A nanobody against a STAS/SEC14 domain protein

The target, a STAS/SEC14 domain-containing protein from an Eisenbacteria bacterium: MPVTYALVGPLLKLDLEGHYRPKDIVAQFLAGLADPSCPNRVALLLDVTRSESLETRAPHEIRRIAQFLGPYHARIGGRCAVVARTDVHFGLSKMGSVYSEAVGVRAAVFRDCKSALDWLGVQSEV

The starting nanobody: QVQLQESGGGLVQAGGSLRLSCAASGRTFSNLAIGWFRQAPGKEREFVAAIYVDVGITKYVDSVKGRFTISRDNSKNTVYLEMNSLKPEDTAVYYCGAGNQKYFNLRGPFKPDYWGQGTQVTVSS

Backbone model:
Amino acid sequence: MPVTYALVGPLLKLDLEGHYRPKDIVAQFLAGLADPSCPNRVALLLDVTRSESLETRAPHEIRRIAQFLGPYHARIGGRCAVVARTDVHFGLSKMGSVYSEAVGVRAAVFRDCKSALDWLGVQSEV
Amino acid sequence: QVQLQESGGGLVQAGGSLRLSCAASGRTFSNLAIGWFRQAPGKEREFVAAIYVDVGITKYVDSVKGRFTISRDNSKNTVYLEMNSLKPEDTAVYYCGAGNQKYFNLRGPFKPDYWGQGTQVTVSS
């Protein structure tokens, strides 16, 4: 599947890989939150490093995805971390972070998972 | 399918160090949780440490915390267990185990679907 989720302790991690549609992101996010193993509050991380679809998104599509999180701000602790490798992915993710602020979700973009986990307050060792 | 190959076992004096390696092949390495288990003669196999390879989140059994470090090298599809301050009680056959982990439960048991052949670690006093 091009979009998948994993529950890793308090972390809900979405992997956006290859070619997918915006609705695939929404579907997997909702499936993760509905998972019986999902805690009441998650640290949300989106990994777009292997995406082949993000760079082809129109701005209104990015806004729609970013603003979808608004109703779920309590479930995600009001924050979303994005991990992006290329400058294009990083820039488009920063655009999304601006749109998410309008719905009360603080998004931050990182070049690596360690920095994202630190920002989310997720321990790398248990 | 995932195939696991352990290496690095051997004989060491108490207080010494060893590094075990677990090379994984078959499935995408980043989608795995990989861990180490050990079995001493006459005892059940017990969990030692595990890592969710993608993000590097780890867990350990209490008896090895501060002495053992699990890590990964994605370029080599390999997980390592660095064992320091070894004690005779650490003597066992060490097994690498892996699962395709949609869930990495930090408090629950790690239950691998795939196992390596084991490598002997002997710590002399």

The site on the target comprises the strand residues Y5 to V8, L11, K13, D15 and D47, helix residues including C113 and L117, loops carrying G9, P10, D35 and S37, and the tail from V122 to V126. The binder meets it mainly through CDR2 and CDR3, and both chains are numbered sequentially. Nothing here is measured: all structures and outcomes come from prediction. Each round edits the binder and is compared with the baseline, the best design so far.

Round 1. With D54G+T58A+L106V, the predicted affinity for the target falls. In the baseline, binder D54 forms a salt bridge with target K13, T58 pairs its backbone with target S124 and V126, and L106 rests on target G9 and V126. All three side chains shrink, which may cost contact, but the variant has no reliable pose in which to check. The starting design remains the baseline.

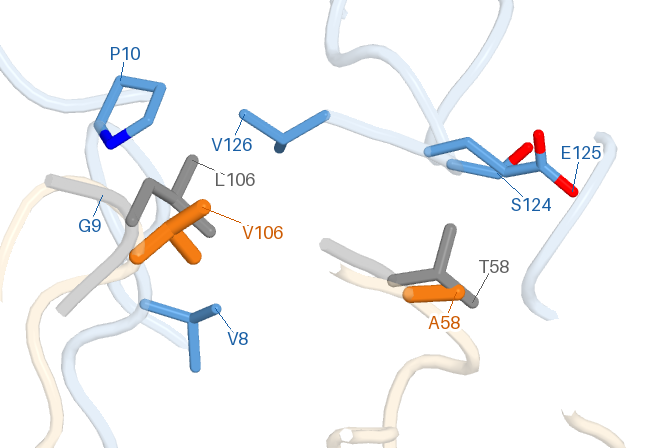
T58A and L106V near target G9, S124 and V126, with old side chains in gray, new ones in orange and target residues in blue. Here and below, any dashes link polar atoms that lie close in one sampled model; only those that persist from model to model count as bonds in the text.

Round 2. For Y52I+D54E+Y103R, the predicted verdict on binding is unfavorable. Binder Y52 normally lies against target V8, while Y103 contacts target L7, D35 and S37 and hydrogen-bonds to D35. Both rings are removed, and glutamate at 54 keeps a negative charge that, in the baseline, sits close to target D15 and D47. The new contacts cannot be established, and the edits are dropped.

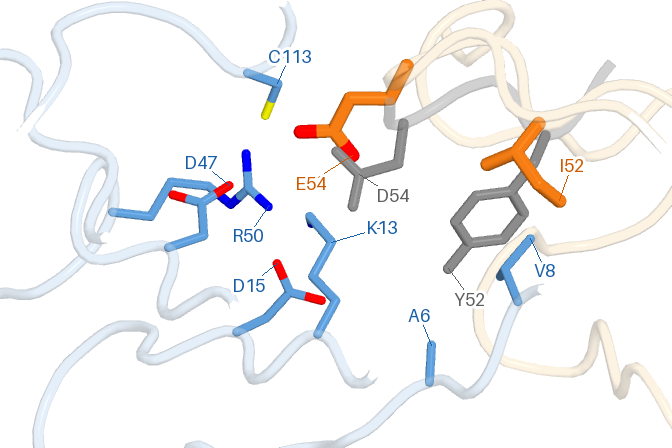
D54E and Y52I beside target V8, K13, D15 and D47.

Round 3. On this prediction, T58D+K102N+Y103I would make binding weaker. Binder K102 lies along target Y5, hydrogen-bonds to it and pairs its backbone with target L7. Asparagine has less reach, isoleucine at 103 cannot donate a side-chain hydrogen bond to target D35, and aspartate at 58 brings an acid near target E125. Any of these might hurt, but the pose is too uncertain to say. The baseline stands.

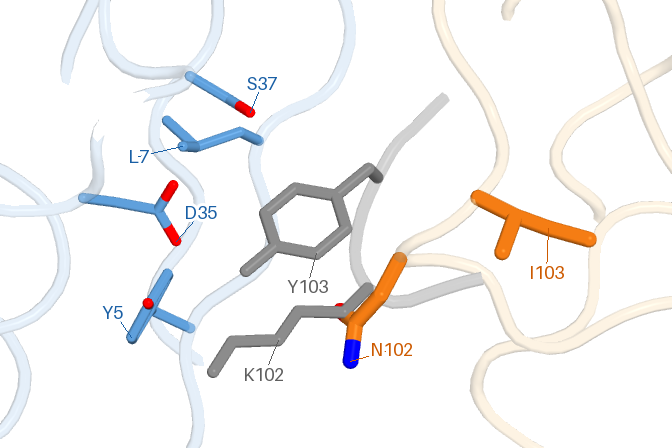
K102N and Y103I, laid onto the earlier pose, with target Y5, L7, D35 and S37.

Round 4. Y52F+G56R+I57G is likely a setback for predicted binding. Binder I57 covers the hydrophobic target residues V8 and L117, and glycine leaves nothing to cover them with. Position 52 loses its hydroxyl, and G56, which only grazes target S124, acquires a long charged side chain. Lost burial is a plausible cause, though no dependable pose confirms it. Nothing is kept.

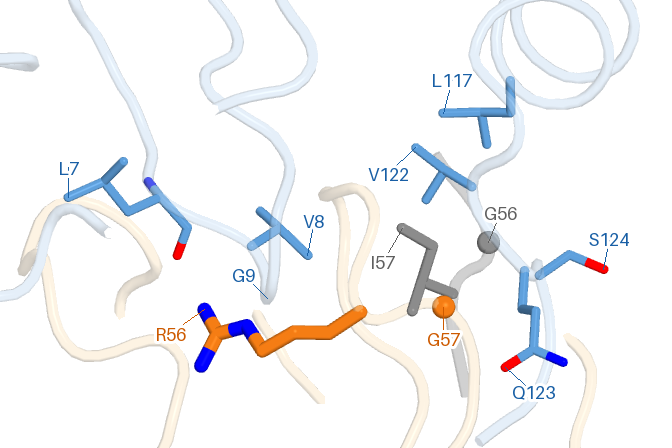
I57G and G56R, laid onto the earlier pose, with target V8, L117 and S124.

Round 5. Under I57Q+T58R+F104Y, modelled engagement of the target is reduced. Binder F104 sits against target V8 while its backbone bonds to target L7 and G9. Tyrosine here and glutamine at 57 both bring polar groups toward V8, which may suit it poorly. The variant cannot be placed reliably, so the part played by R58 is unknown, and the baseline is unchanged.

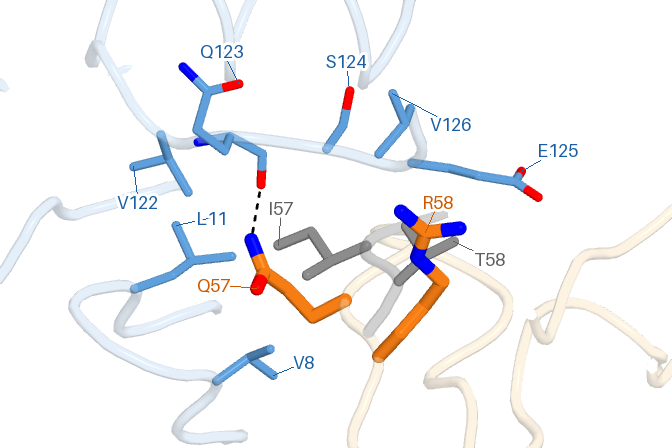
I57Q and T58R near target V8, S124, E125 and V126.

Round 6. With Y52T+V55I+L106I, the computed affinity drops. Binder V55 nestles among target L11, K13 and L117. The edits at 55 and 106 preserve hydrophobicity but alter shape, while threonine removes the ring that meets target V8. Without a trustworthy pose the loss stays unexplained, and the edits are set aside.

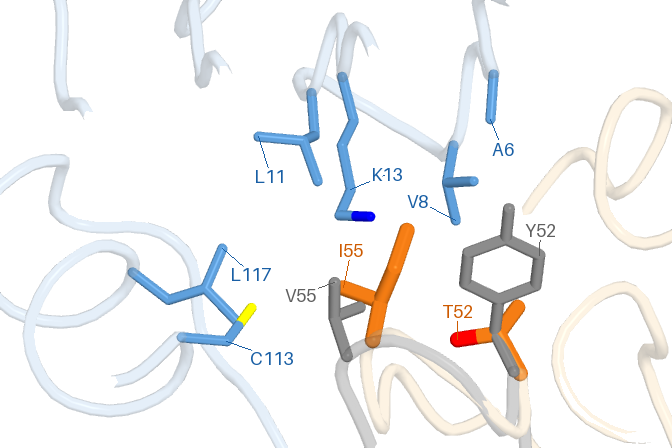
V55I and Y52T with target V8, L11, K13 and L117.

Round 7. Looking at Y52L+G56K+Y103Q, the predicted verdict goes against the variant. As in round 2, the binder gives up the rings that meet target V8 and the L7, D35 and S37 patch, and as in round 4, position 56 gains a positive charge. Glutamine can hydrogen-bond but lacks tyrosine's broad face. The variant's own contacts are unresolved, and the starting design stays.

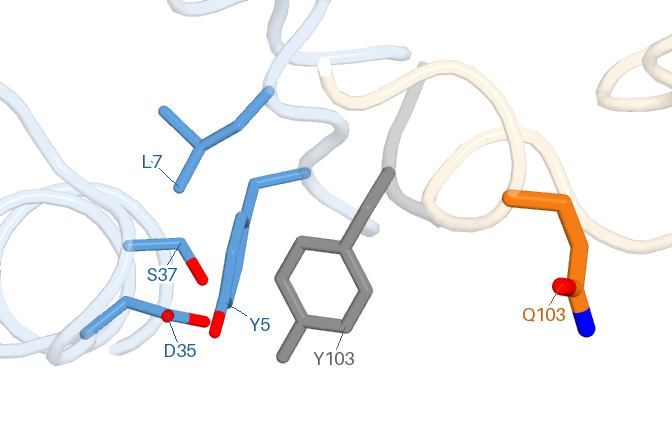
Y103Q, laid onto the earlier pose, with target Y5, L7, D35 and S37.

Round 8. D54S+G99R is predicted to make binding much stronger. Binder S54 trades the salt bridge with target K13 for a backbone hydrogen bond to it, and no longer holds an acid beside target D15 and D47. Binder V55 and L106 gain contact with target V8, I57 moves from V8 toward target S124, and K102 loses its hydrogen bond to target Y5. Relief of repulsion is a reasonable inference, although glycine also removes the charge in round 1, among other edits, without a gain. R99 makes no lasting target contact but may act indirectly. Both edits enter the baseline.

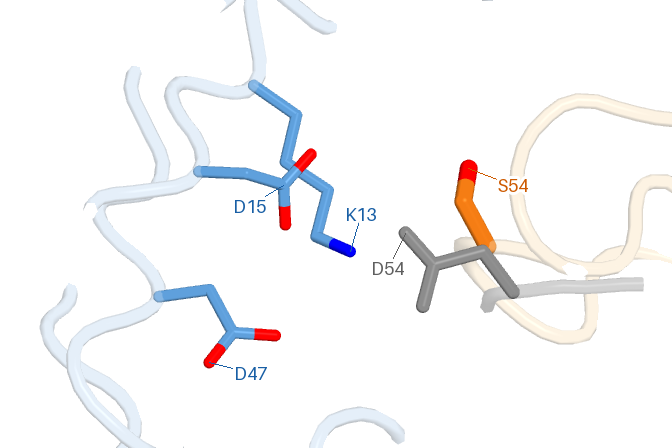
D54S beside target K13, D15 and D47.

Round 9. I57Y+N100R is likely a large setback for modelled binding. Binder I57 now touches target L117 and S124, whereas N100, in CDR3, has no stable contact. Tyrosine may be too bulky, or arginine may disturb its loop; no reliable pose emerges to distinguish the two. The round 8 design holds.

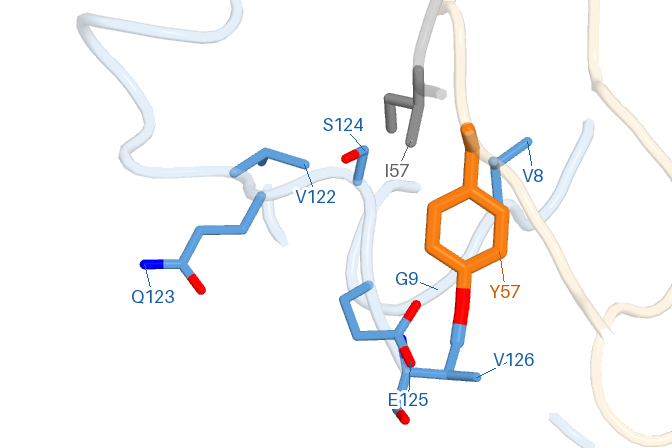
I57Y near target V8, G9 and the tail from V122 to V126.

Round 10. Y52F+G56N+Y103M lowers predicted engagement of the target. Binder F52 still meets target V8, and N56 only brushes target S124. M103, however, leaves tyrosine's place on target L7 and S37 and pairs its backbone with target Y5. The pose shifts: binder I57 and K102 find new contacts, but S54 loses its bond to target K13 and V55 leaves V8. The ring at 103 may help fix the binder's position. The edits are discarded.

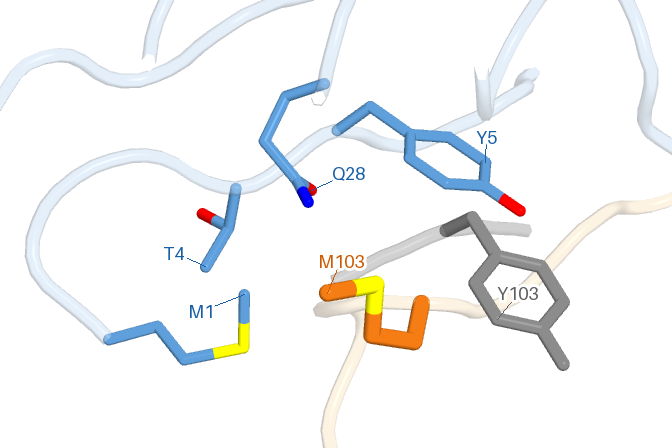
Y103M, with the old binder laid onto the new pose, near target M1, T4, Y5 and Q28.

Round 11. With T58Y+K59M+F104I, the predicted affinity falls sharply. These binder positions serve both anchors: T58 bonds to the target's tail, K59 leans on target V126, and F104 pairs with target L7 and G9. Backbone bonds can survive a new side chain, but only if the loop keeps its shape. The variant's pose is too doubtful to show what gives way, and the baseline is retained.

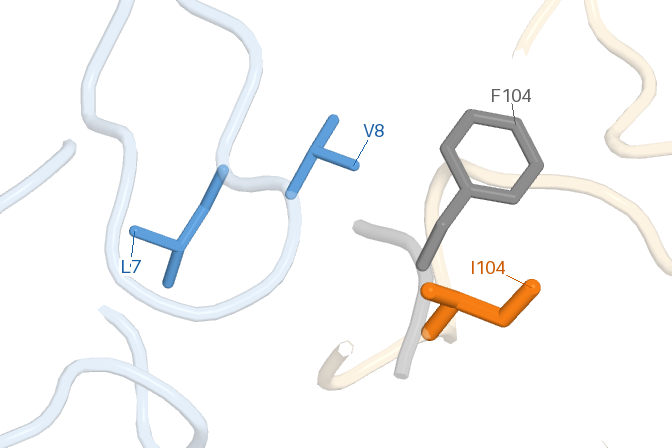
F104I with target L7 and V8.

Round 12. For Y52H+Q101G+N105G, the computed verdict on binding is strongly favorable. Binder H52 keeps a smaller ring on target V8. Neither Q101 nor N105 has a steady target contact in the baseline, and of the glycines only G101 comes lightly against target A6 and V8. Binder Y103 regains its packing and hydrogen bond with target D35, and V55 meets target L117, although I57 leaves L117, L106 leaves V8 and S54 loses its bond to target K13. The glycines may let CDR3 settle better, but no edit is tested alone. All three join the baseline.

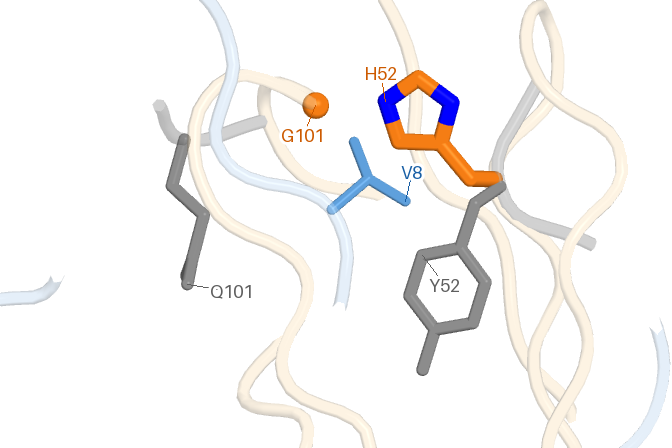
Y52H and Q101G near target V8.

Round 13. On this prediction, I57Y+F104S+R107D would make binding far weaker. Binder Y57 spreads from target V8 onto G9, S124 and E125, and D107 newly skims G9. S104 hydrogen-bonds to target S37 but gives up V8 and the backbone bonds to L7 and G9. The pose moves, and binder K102 and Y103 also let go of target L7. New hydrogen bonds from CDR1 apparently cannot replace the strand pairing. The round 12 design stays.

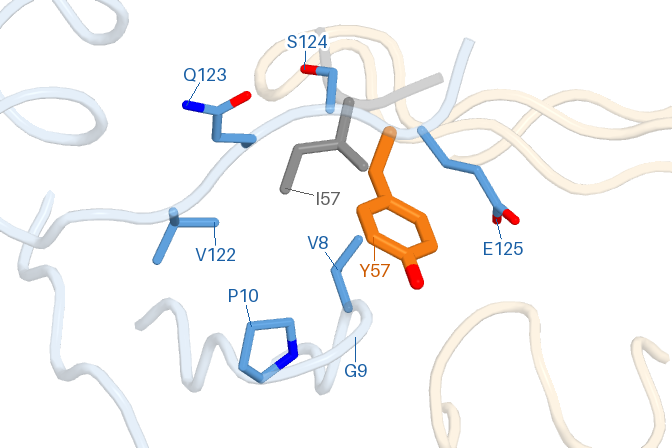
I57Y with target V8, G9, S124 and E125.

Round 14. G56I+T58I+G101S is likely a wash for predicted binding. Binder I56 reaches target K114, while S101 loses glycine's faint touch on target A6 and V8. I58 keeps the backbone pairing with target S124 and V126 despite losing threonine's additional hydrogen bond, so the pairing does not need that side chain. Binder I57 and K102 add contacts, but V55 leaves target L117. The baseline does not change.

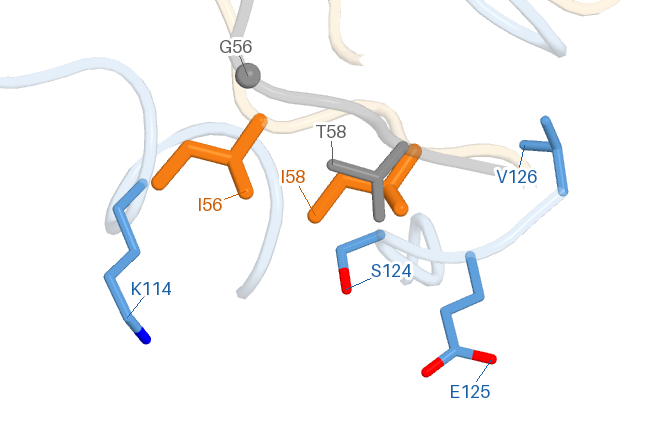
T58I and G56I with target K114, S124, E125 and V126.

Round 15. V55L+T58R+L106Y improves modelled engagement of the target. Binder L55 keeps valine's contacts with target V8, L11, K13 and L117 and extends to C113. R58 preserves the backbone pairing and adds a salt bridge with target E125. Y106 retains target G9 and V126, reaches P10 and Q123, and hydrogen-bonds to the Q123 backbone. Binder I57 also returns to target L117. Each edit adds contact, so the credit is shared, and T58R's appearance in round 5 shows that a losing combination need not condemn all its members. All three are kept.

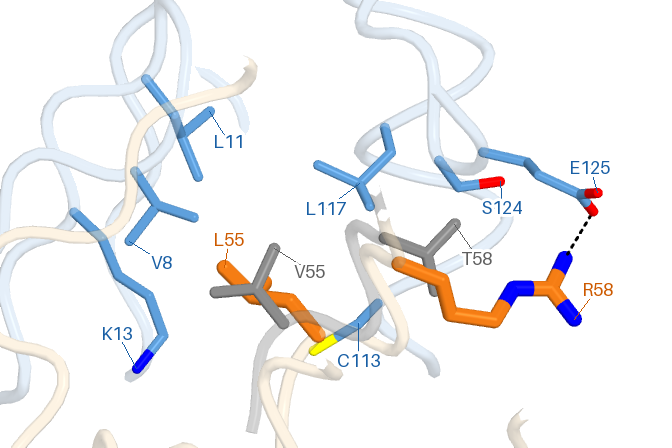
V55L and T58R with target L11, C113, L117 and E125.

The best design overall carries Y52H+D54S+V55L+T58R+G99R+Q101G+N105G+L106Y and is predicted to bind far better than the start, with a confidently modelled interface: QVQLQESGGGLVQAGGSLRLSCAASGRTFSNLAIGWFRQAPGKEREFVAAIHVSLGIRKYVDSVKGRFTISRDNSKNTVYLEMNSLKPEDTAVYYCGARNGKYFGYRGPFKPDYWGQGTQVTVSS

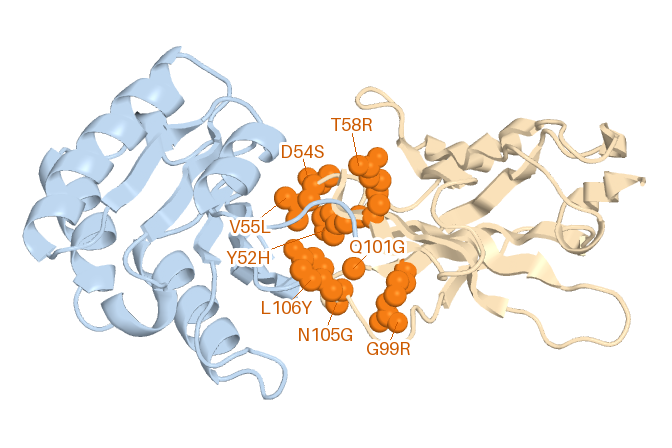
The final complex, with the target in pale blue, the binder in pale orange and side chains changed from the start as orange spheres.

The predictions favor a binder with two backbone anchors: positions 102 and 104 on target L7 and G9, and position 58 on target S124 and V126. Around target V8, L11, C113 and L117, they favor histidine at 52, leucine at 55, isoleucine at 57 and phenylalanine at 104. At the edges, the preferred binder residues are K102 along target Y5, Y103 at D35, R58 at E125 and Y106 at P10 and Q123, with S30 and N31 of CDR1 hydrogen-bonding to target E17, K13 and D15. Serine at 54, arginine at 99 and glycines at 101 and 105 accompany the large predicted gains.

The predictions argue against an acid at binder position 54, near target D15 and D47, and against replacing I57, Y103 or F104, since every variant that replaces one of these fares worse. Because the edits always come in combination, these preferences are inferences rather than isolated effects.